# Reading nanobody substitutions against an SCF subunit

The target is E3 ubiquitin ligase complex SCF subunit sconC-like isoform X1, from the pseudoobscura subgroup.

Target sequence: MTEKRLKERIQMMSSEGERIIVDRKVAKRFVGESRMGNEIEHLYFENVRSIVLRKLILWSYYHRDDPQPELSDTQVKQWYTQFFDEDQEILLELAEIADTLEIKRLSHIARQRLLDGTTPKNN

Starting nanobody, numbered sequentially along the chain: QVQLVESGGGLVQAGGSLRLSCAASGFTGPKLFEAWYRQAPGKEREWVAAIRIDGGGTRYADSVKGRFTISRDNAKNTVYLQMNSLKPEDTAVYYCNVVVRPSILRFEDYWGQGTQVTVSA

Computed backbone of the complex, before any changes:
């Protein structure tokens, strides 16, 4: 009998060559079924540094089982505040990969944080 | 097709040196990284060192920093691992790894068959 097992774990590779292993459920959250393809086990993020890729994974992990009714509005706000408390460079990179992957909520908030800062927008 | 041939393994006393080579041929797509991994009996394969094909530098596992050096010879399409100050805990099968990009958001791995390194006390 050929036992077909869906791999629970996906390897993601950053632009720096670091391999980060994530649950398939988390990967599907941000790359989607169409980009995953059949039995895809390896993804490469050409323009995504490891620190940014980890942020993307953390976002997807937090949202893996949305909605989460046991979390209060305050708890959700605190998580978002901490998550987006990053240097402008990281926020811009995060917004760019979120745009590419069509993660509209992530991209929108990251770009709002860039605009709300006291630092002028980069060219 | 794709062929990765490791060589240079062997038996060496602690404190000694070995140089591993991996000759690579048959790739049809752009390479991204070349790397060395190792696997001791009963343990998971672990990353040792990597080099970017585009000249973006080298990276090392903490356990080998300062002792091992990864390098490549573009003309020979060969990657090397210079291993100095060897310790018994470096005993493992060492695998050459080449990572290629077949399409956007994808990577593929190619692995050699491995070369044994044994470091005696």
């Amino acid at each position: 009998m050929t036992e077909k097992r869906l791999k629970e774990r996906i390897q993601m590779m950053s632009s720096e060559g670091e391999r980060i292993i994530v649950d398939r459920k988390v990967a599907k959250r941000f790359v989607g079924e169409s980009r995953m393809g059949n039995e895809i086990e390896h993804l490469y993020f050409e323009n995504v540094r490891s620190i940014v890729l980890r942020k993307l994974i953390l976002w997807s992990y937090y949202h893996r089982d949305d909605p989460q009714p046991e979390l209060s509005d305050t708890q959700v706000k605190q998580w978002y505040t901490q998550f987006f408390d990053e240097d402008q460079e990281i926020l811009l990179e995060l917004a760019e990969i979120a745009d590419t992957l069509e993660i509209k909520r992530l991209s929108h908030i990251a770009r709002q944080r860039l605009l709300d800062g006291t630092t002028p927008k980069n060219n | 097709q794709v062929q990765l041939v490791e060589s240079g393994g062997g038996l060496v006393q602690a404190g000694g040196s070995l140089r591993l080579s991996c000759a690579a041929s048959g790739f049809t797509g752009p390479k991204l990284f070349e790397a060395w991994y190792r696997q001791a009996p009963g343990k998971e394969r672990e990353w040792v060192a990597a080099i970017r094909i585009d000249g973006g530098g080298t990276r090392y596992a903490d356990s080998v920093k300062g002792r091992f050096t990864i390098s490549r010879d573009n003309a020979k399409n060969t990657v090397y691992l210079q291993m100095n100050s060897l310790k018994p805990e470096d005993t493992a099968v060492y695998y050459c790894n080449v990572v290629v990009r077949p399409s956007i958001l994808r990577f593929e791995d190619y692995w050699g068959q491995g070369t044994q390194v044994t470091v005696s006390a």

Every structure and binding outcome here comes from computer prediction, and none has been measured.

## P102V

What happens when CDR3's Pro102, which has no lasting target contact, becomes valine?

Result: Predicted affinity decreases, and the mutant cannot be placed reliably on the target. The proline may help shape the loop.

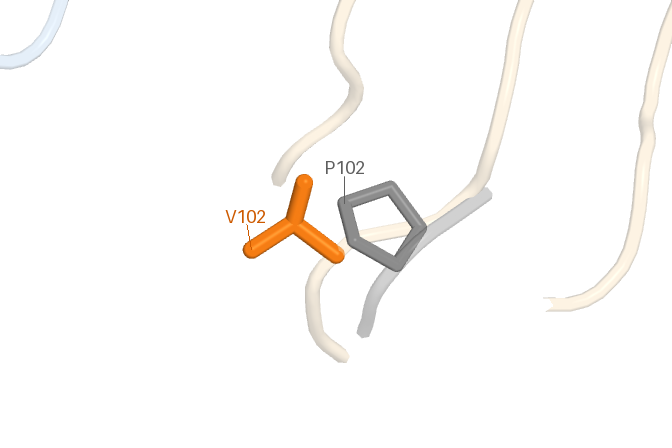
P102V with no target residue close enough to draw; close-ups show old side chains in gray, new ones in orange and target residues in blue. Only one of the repeated predictions is pictured each time, with dashes for its possible hydrogen bonds; only those that persist from model to model count as bonds in the text.

## L105M

CDR3's Leu105 rests against the target's Arg35 and Phe45 and forms a backbone hydrogen bond with Tyr44. How does methionine compare?

Result: Computed binding goes up, making this the reference. Met105 keeps the Tyr44 bond and Phe45 packing, while it and the binder's Arg106 both lose contact with Arg35. A flexible hydrophobic chain may fit better, though no new contact shows it.

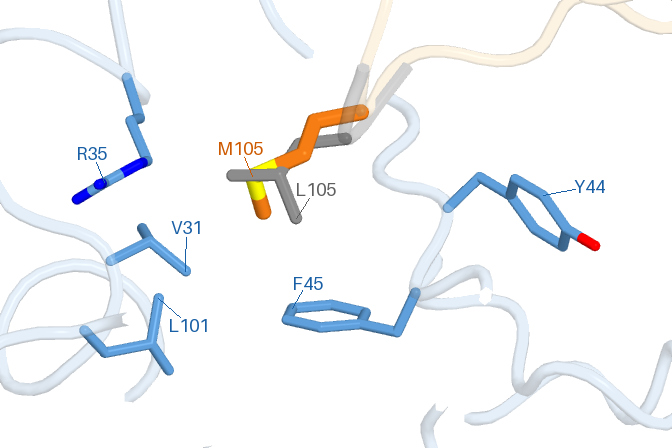
L105M with the target's Val31, Arg35, Tyr44, Phe45 and Leu101.

## R106T

Can threonine replace CDR3's Arg106, which lies against the target's Ile40?

Result: Predicted affinity drops. Thr106 only grazes Ile40 and His42 through Tyr44, and the binder's Met105 leaves Phe45. The shorter side chain may loosen local packing.

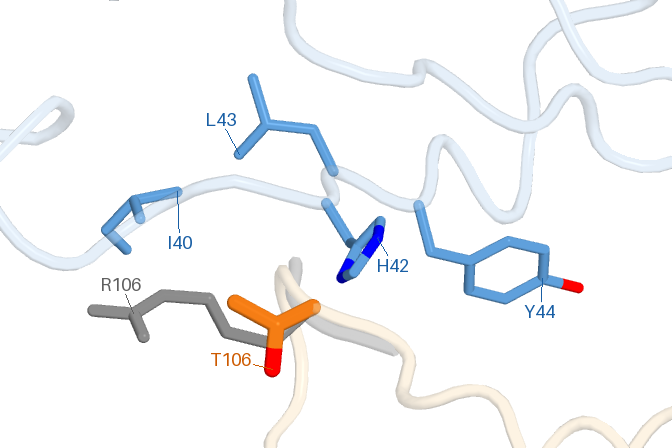
R106T with the target's Ile40, His42, Leu43 and Tyr44.

## V99P

Val99 in CDR3 touches the target's Met13. What does proline do here?

Result: The substitution is predicted to be damaging, with no dependable binding arrangement. Proline restricts the backbone and lacks an amide hydrogen, which may disturb the loop's base.

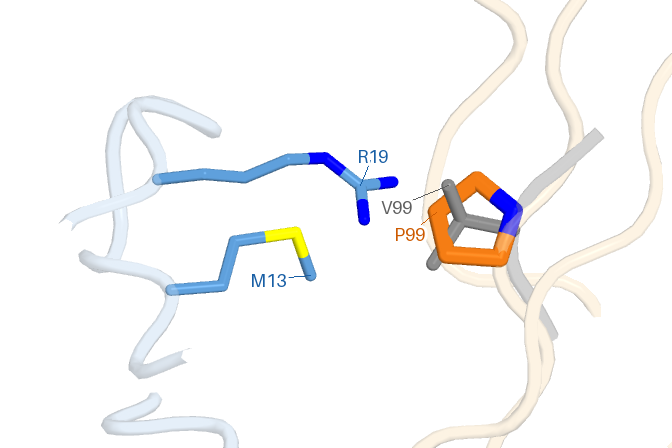
V99P with the target's Met13 and Arg19.

## V99P/V100A/R106T

In CDR3, Val99 meets the target's Met13, Arg106 meets Ile40, and Val100 has no regular partner. How do they fare changed together?

Result: Computed binding falls sharply, and the complex is uncertain. V99P and R106T were each unfavorable alone, so their costs may combine.

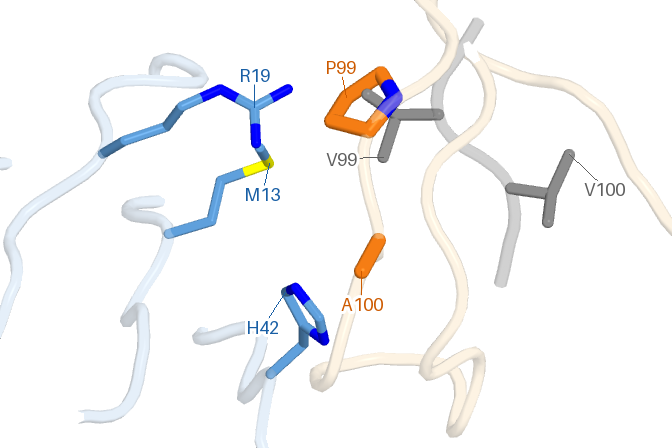
V99P and V100A, laid onto the earlier design's pose, with the target's Met13, Arg19 and His42.

## G57R

Gly57 in CDR2 makes no consistent target contact. What if it becomes a long, positive arginine?

Result: Predicted affinity increases, and G57R joins the reference. Arg57 finds no steady partner either, so contacts leave the gain unexplained.

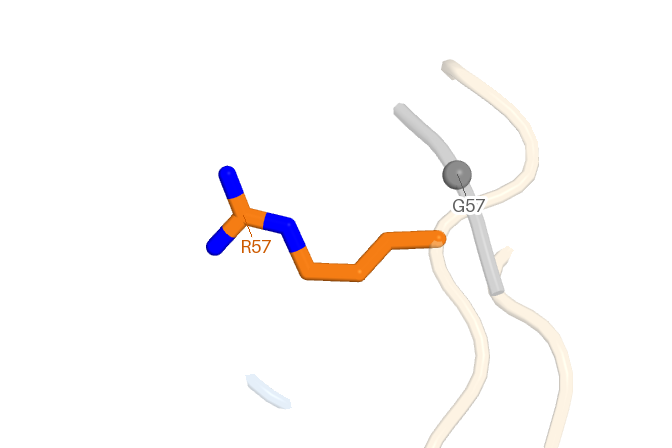
G57R, with no target residue near enough to draw.

## D54S/G55D

Neither Asp54 nor Gly55 in CDR2 holds on to the target. Does shifting the negative charge along by one position matter?

Result: The pair is predicted to be advantageous and is carried forward. Both new residues remain unengaged. Loop shape may be responsible, but their contributions cannot be separated.

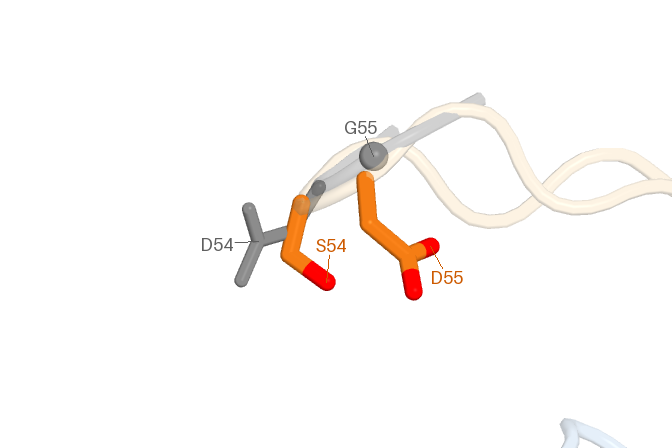
D54S/G55D, with no target residue in drawing range.

## V99P/I104V/R106T

What if CDR3's Ile104, which lacks a stable contact, shrinks to valine while Val99 (on the target's Met13) and Arg106 (on Ile40) also change?

Result: Predicted affinity decreases greatly. Pro99 and Thr106 retain those partners, and Val104 brushes Tyr44. The binder's Phe107 trades Gln11 for Arg19, its Leu32 gains Met13, and its Arg59 swaps a hydrogen bond to Glu16's backbone for a salt bridge with that residue. This suggests a shifted, poorer fit.

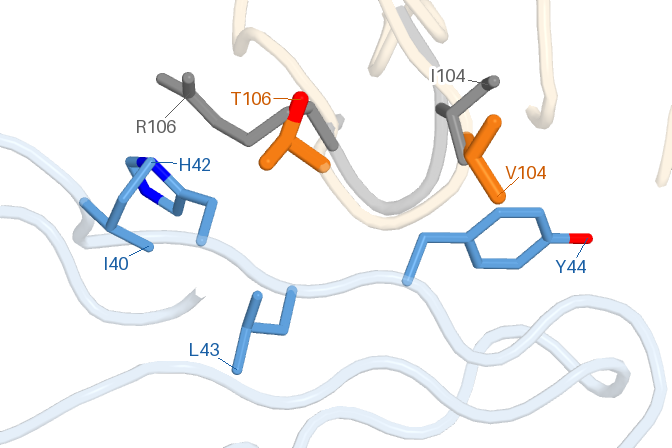
R106T and I104V with the target's Ile40, His42, Leu43 and Tyr44.

## L32I/F33L

In CDR1, Leu32 touches the target's Tyr44, while Phe33 spans Met13, Glu16, Gly17 and Tyr44. Will other hydrophobic residues serve?

Result: Computed binding goes down. Ile32 still reaches Tyr44, but Leu33 keeps only Met13. Losing the broad ring is the likely cause, though it is not tested alone.

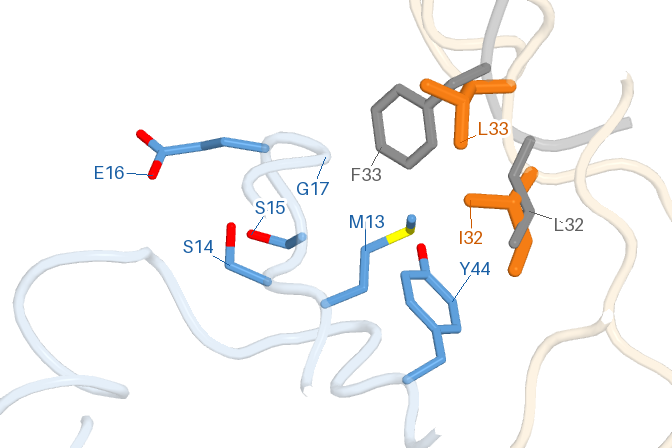
L32I/F33L with the target's Met13 through Gly17 and Tyr44.

## F33G/R59I/F107L

Phe33 covers the patch around the target's Met13, CDR2's Arg59 hydrogen-bonds to Glu16's backbone, and CDR3's Phe107 lies across Gln11, Met13 and His42 through Tyr44. What follows from replacing all three?

Result: The combination is predicted to be severely damaging, and no convincing complex emerges. Removing both rings and a hydrogen-bond donor probably strips away too much of the interface.

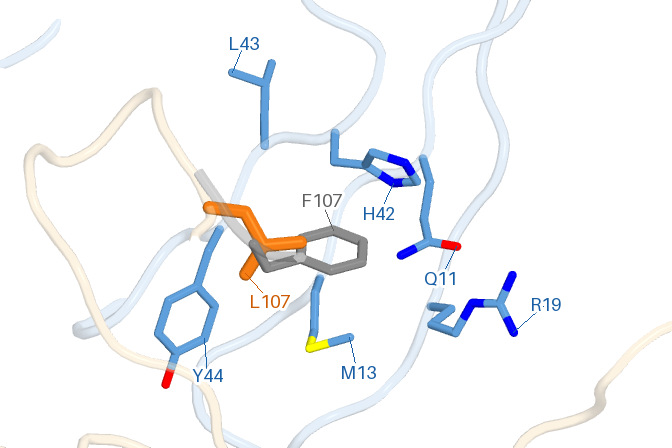
F107L with the target's Gln11, Met13, Arg19 and His42 through Tyr44.

## V100A

What does trimming CDR3's Val100, with no persistent target contact, do by itself?

Result: Alanine is predicted to be tolerated, and the reference stays. Ala100 is equally unengaged, suggesting that this side chain contributes little.

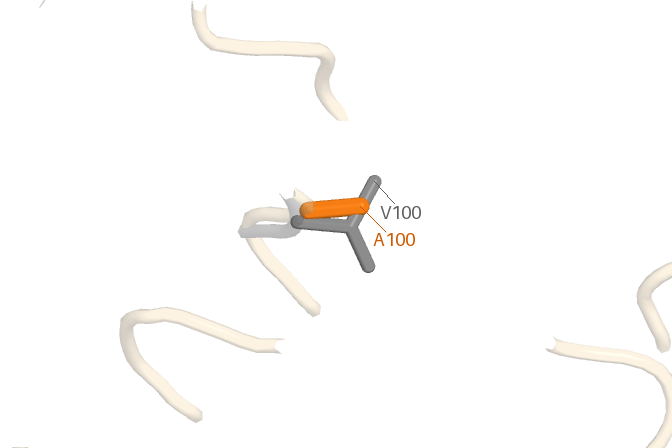
V100A, with no target residue close enough to show.

## R52H/R106I/F107Y

CDR2's Arg52 hydrogen-bonds to the backbone of the target's Ser15, Arg106 touches Ile40, and Phe107 covers the strands around Met13 and Leu43. Can histidine, isoleucine and tyrosine take over?

Result: Predicted affinity plunges, leaving the binder's placement unclear. Histidine may fall short of Ser15, or tyrosine's hydroxyl may crowd the site, but no substitution can be singled out.

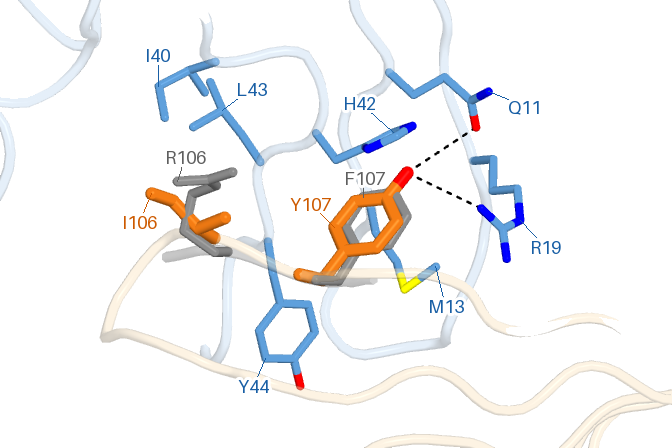
F107Y and R106I with the target's Gln11, Met13, Arg19, Ile40 and His42 through Tyr44.

## R52K/R106E

How about lysine for Arg52, the partner of the target's Ser15, with a charge reversal at Arg106, beside Ile40?

Result: Computed binding is about unchanged, and the pair is not adopted. Both contacts survive. The binder's Met105 moves from Phe45 to Leu43, and its Phe107 gains a backbone hydrogen bond with His42. Reach may matter more than arginine itself at both positions.

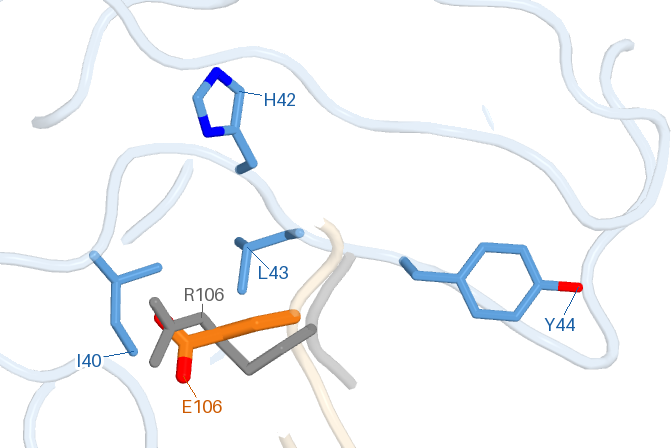
R106E with the target's Ile40, His42, Leu43 and Tyr44.

## I53V

Ile53 in CDR2 has no regular target partner. Does losing a carbon register?

Result: Predicted affinity holds level, so the reference keeps isoleucine. Val53 also stays off the target, and its similar branched shape probably preserves the loop.

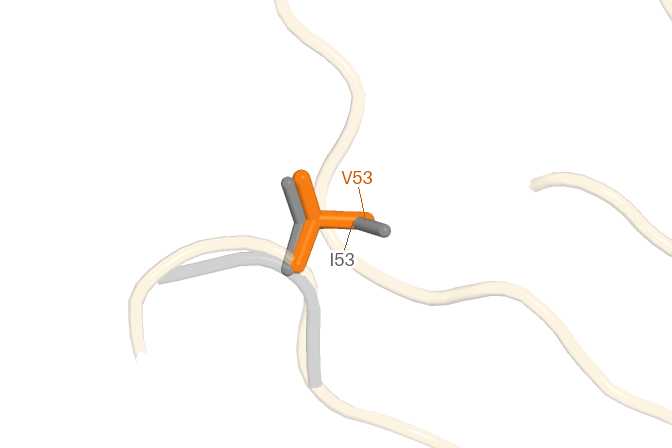
I53V, with no target residue near enough to appear.

## F107H/D109V

Phe107 lies on the target's strands, and CDR3's Asp109 forms a salt bridge with the target's Arg19. What do histidine and valine bring?

Result: Computed binding goes down steeply, with no trustworthy docking. Histidine is smaller and more polar, and valine cannot pair with a charge, so either or both could be responsible.

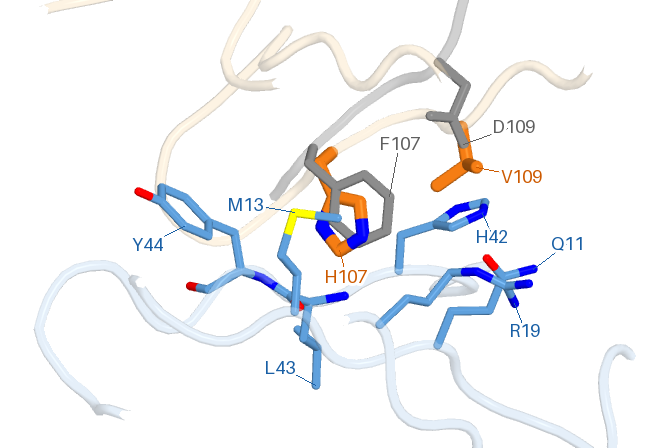
F107H/D109V with the target's Gln11, Met13, Arg19 and His42 through Tyr44.

## G29L/K31I/R106T

CDR1's Gly29 and Lys31 lack stable target contacts, while Arg106 leans on the target's Ile40. What happens when the first two turn hydrophobic and the third becomes threonine?

Result: Predicted affinity increases, and all three enter the reference. Leu29 and Ile31 gain no lasting contact, Thr106 skims Ile40 and His42 through Tyr44, and the binder's Met105 loses Phase45-side packing, as with R106T alone. Since that substitution was unfavorable in an earlier background, the CDR1 pair may supply the gain, though contacts do not explain it.

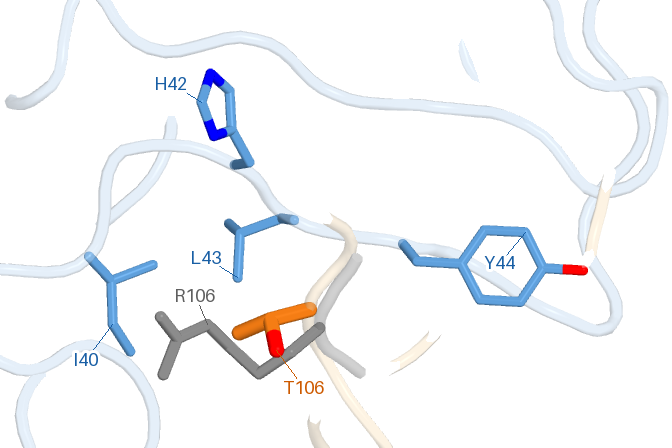
R106T with the target's Ile40, His42, Leu43 and Tyr44.

## M105R/T106I

Met105 now rests on the target's Arg35 and keeps its backbone bond to Tyr44, while Thr106 lightly touches the stretch from Ile40 to Tyr44. Do arginine and isoleucine suit these spots?

Result: The pair is predicted to be strongly damaging. Arg105 retains the backbone bond but loses Arg35, and Ile106 only grazes His42 and Tyr44, although the binder's Phe107 gains a backbone bond with His42. Repulsion between Arg105 and Arg35 is a plausible contributor.

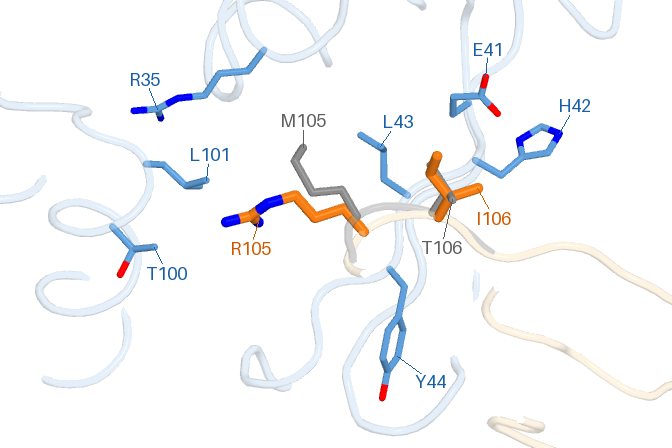
M105R/T106I with the target's Arg35, Glu41 through Tyr44, Thr100 and Leu101.

## T106D

Can aspartate stand in for Thr106 and its light contacts with the target's Ile40 and His42 through Tyr44?

Result: Computed binding declines, and threonine stays. Asp106 loses touch with Ile40 and Leu43. Since glutamate was tolerated alongside R52K, the trouble may be a short, polar side chain rather than negative charge itself.

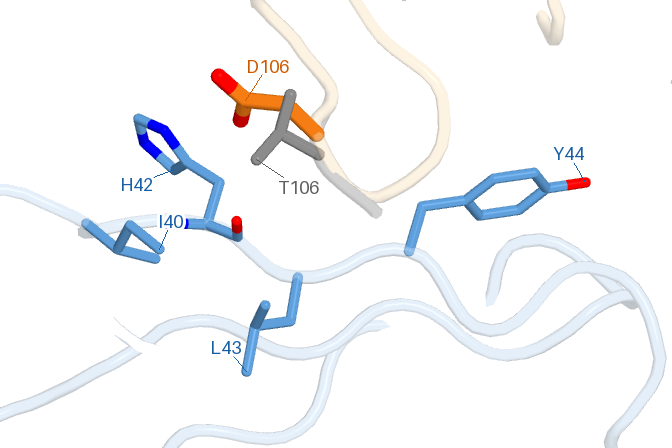
T106D with the target's Ile40, His42, Leu43 and Tyr44.

## What this target wants

The best design carries G29L/K31I/D54S/G55D/G57R/L105M/R106T. It is predicted to bind far better than the start, with moderate confidence in the modelled interface.

Final sequence: QVQLVESGGGLVQAGGSLRLSCAASGFTLPILFEAWYRQAPGKEREWVAAIRISDGRTRYADSVKGRFTISRDNAKNTVYLQMNSLKPEDTAVYYCNVVVRPSIMTFEDYWGQGTQVTVSA

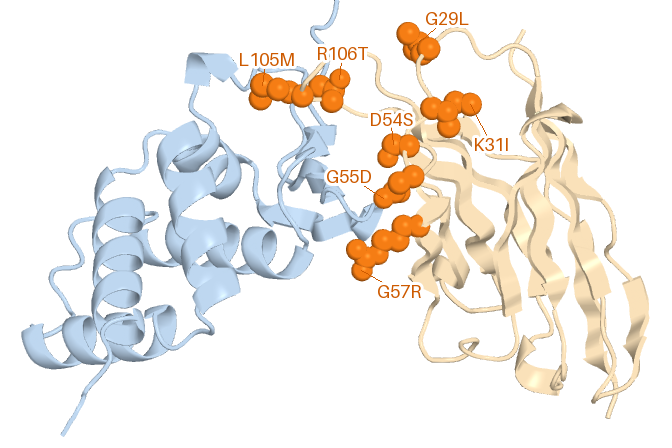
The final complex, with the target pale blue, the binder pale orange and side chains that differ from the start as orange spheres.

The predictions favor phenylalanine at binder positions 33 and 107, with Leu32 and Val99 completing a hydrophobic cover over the target's Met13 and Tyr44. The rings were only replaced alongside other residues, but every such mutant lost predicted affinity. Position 105 favors methionine, with its backbone bonded to Tyr44. Position 106 is more flexible in its demands, though longer side chains appear to hold Ile40 best.

Around this core, the modelled interface uses long hydrogen-bond donors at 52 and 59 for the target's Ser15 to Gly17 backbone. The binder's Tyr37, Asn97 and Asp109 engage Arg19, and its Arg101 pairs with Glu46.

The predictions argue against proline at 99, valine in place of Pro102, aspartate at 106 and probably positive charge at 105. They also reward substitutions at CDR1 and CDR2 positions with no steady target contact, so those deserve exploring once the core is in place.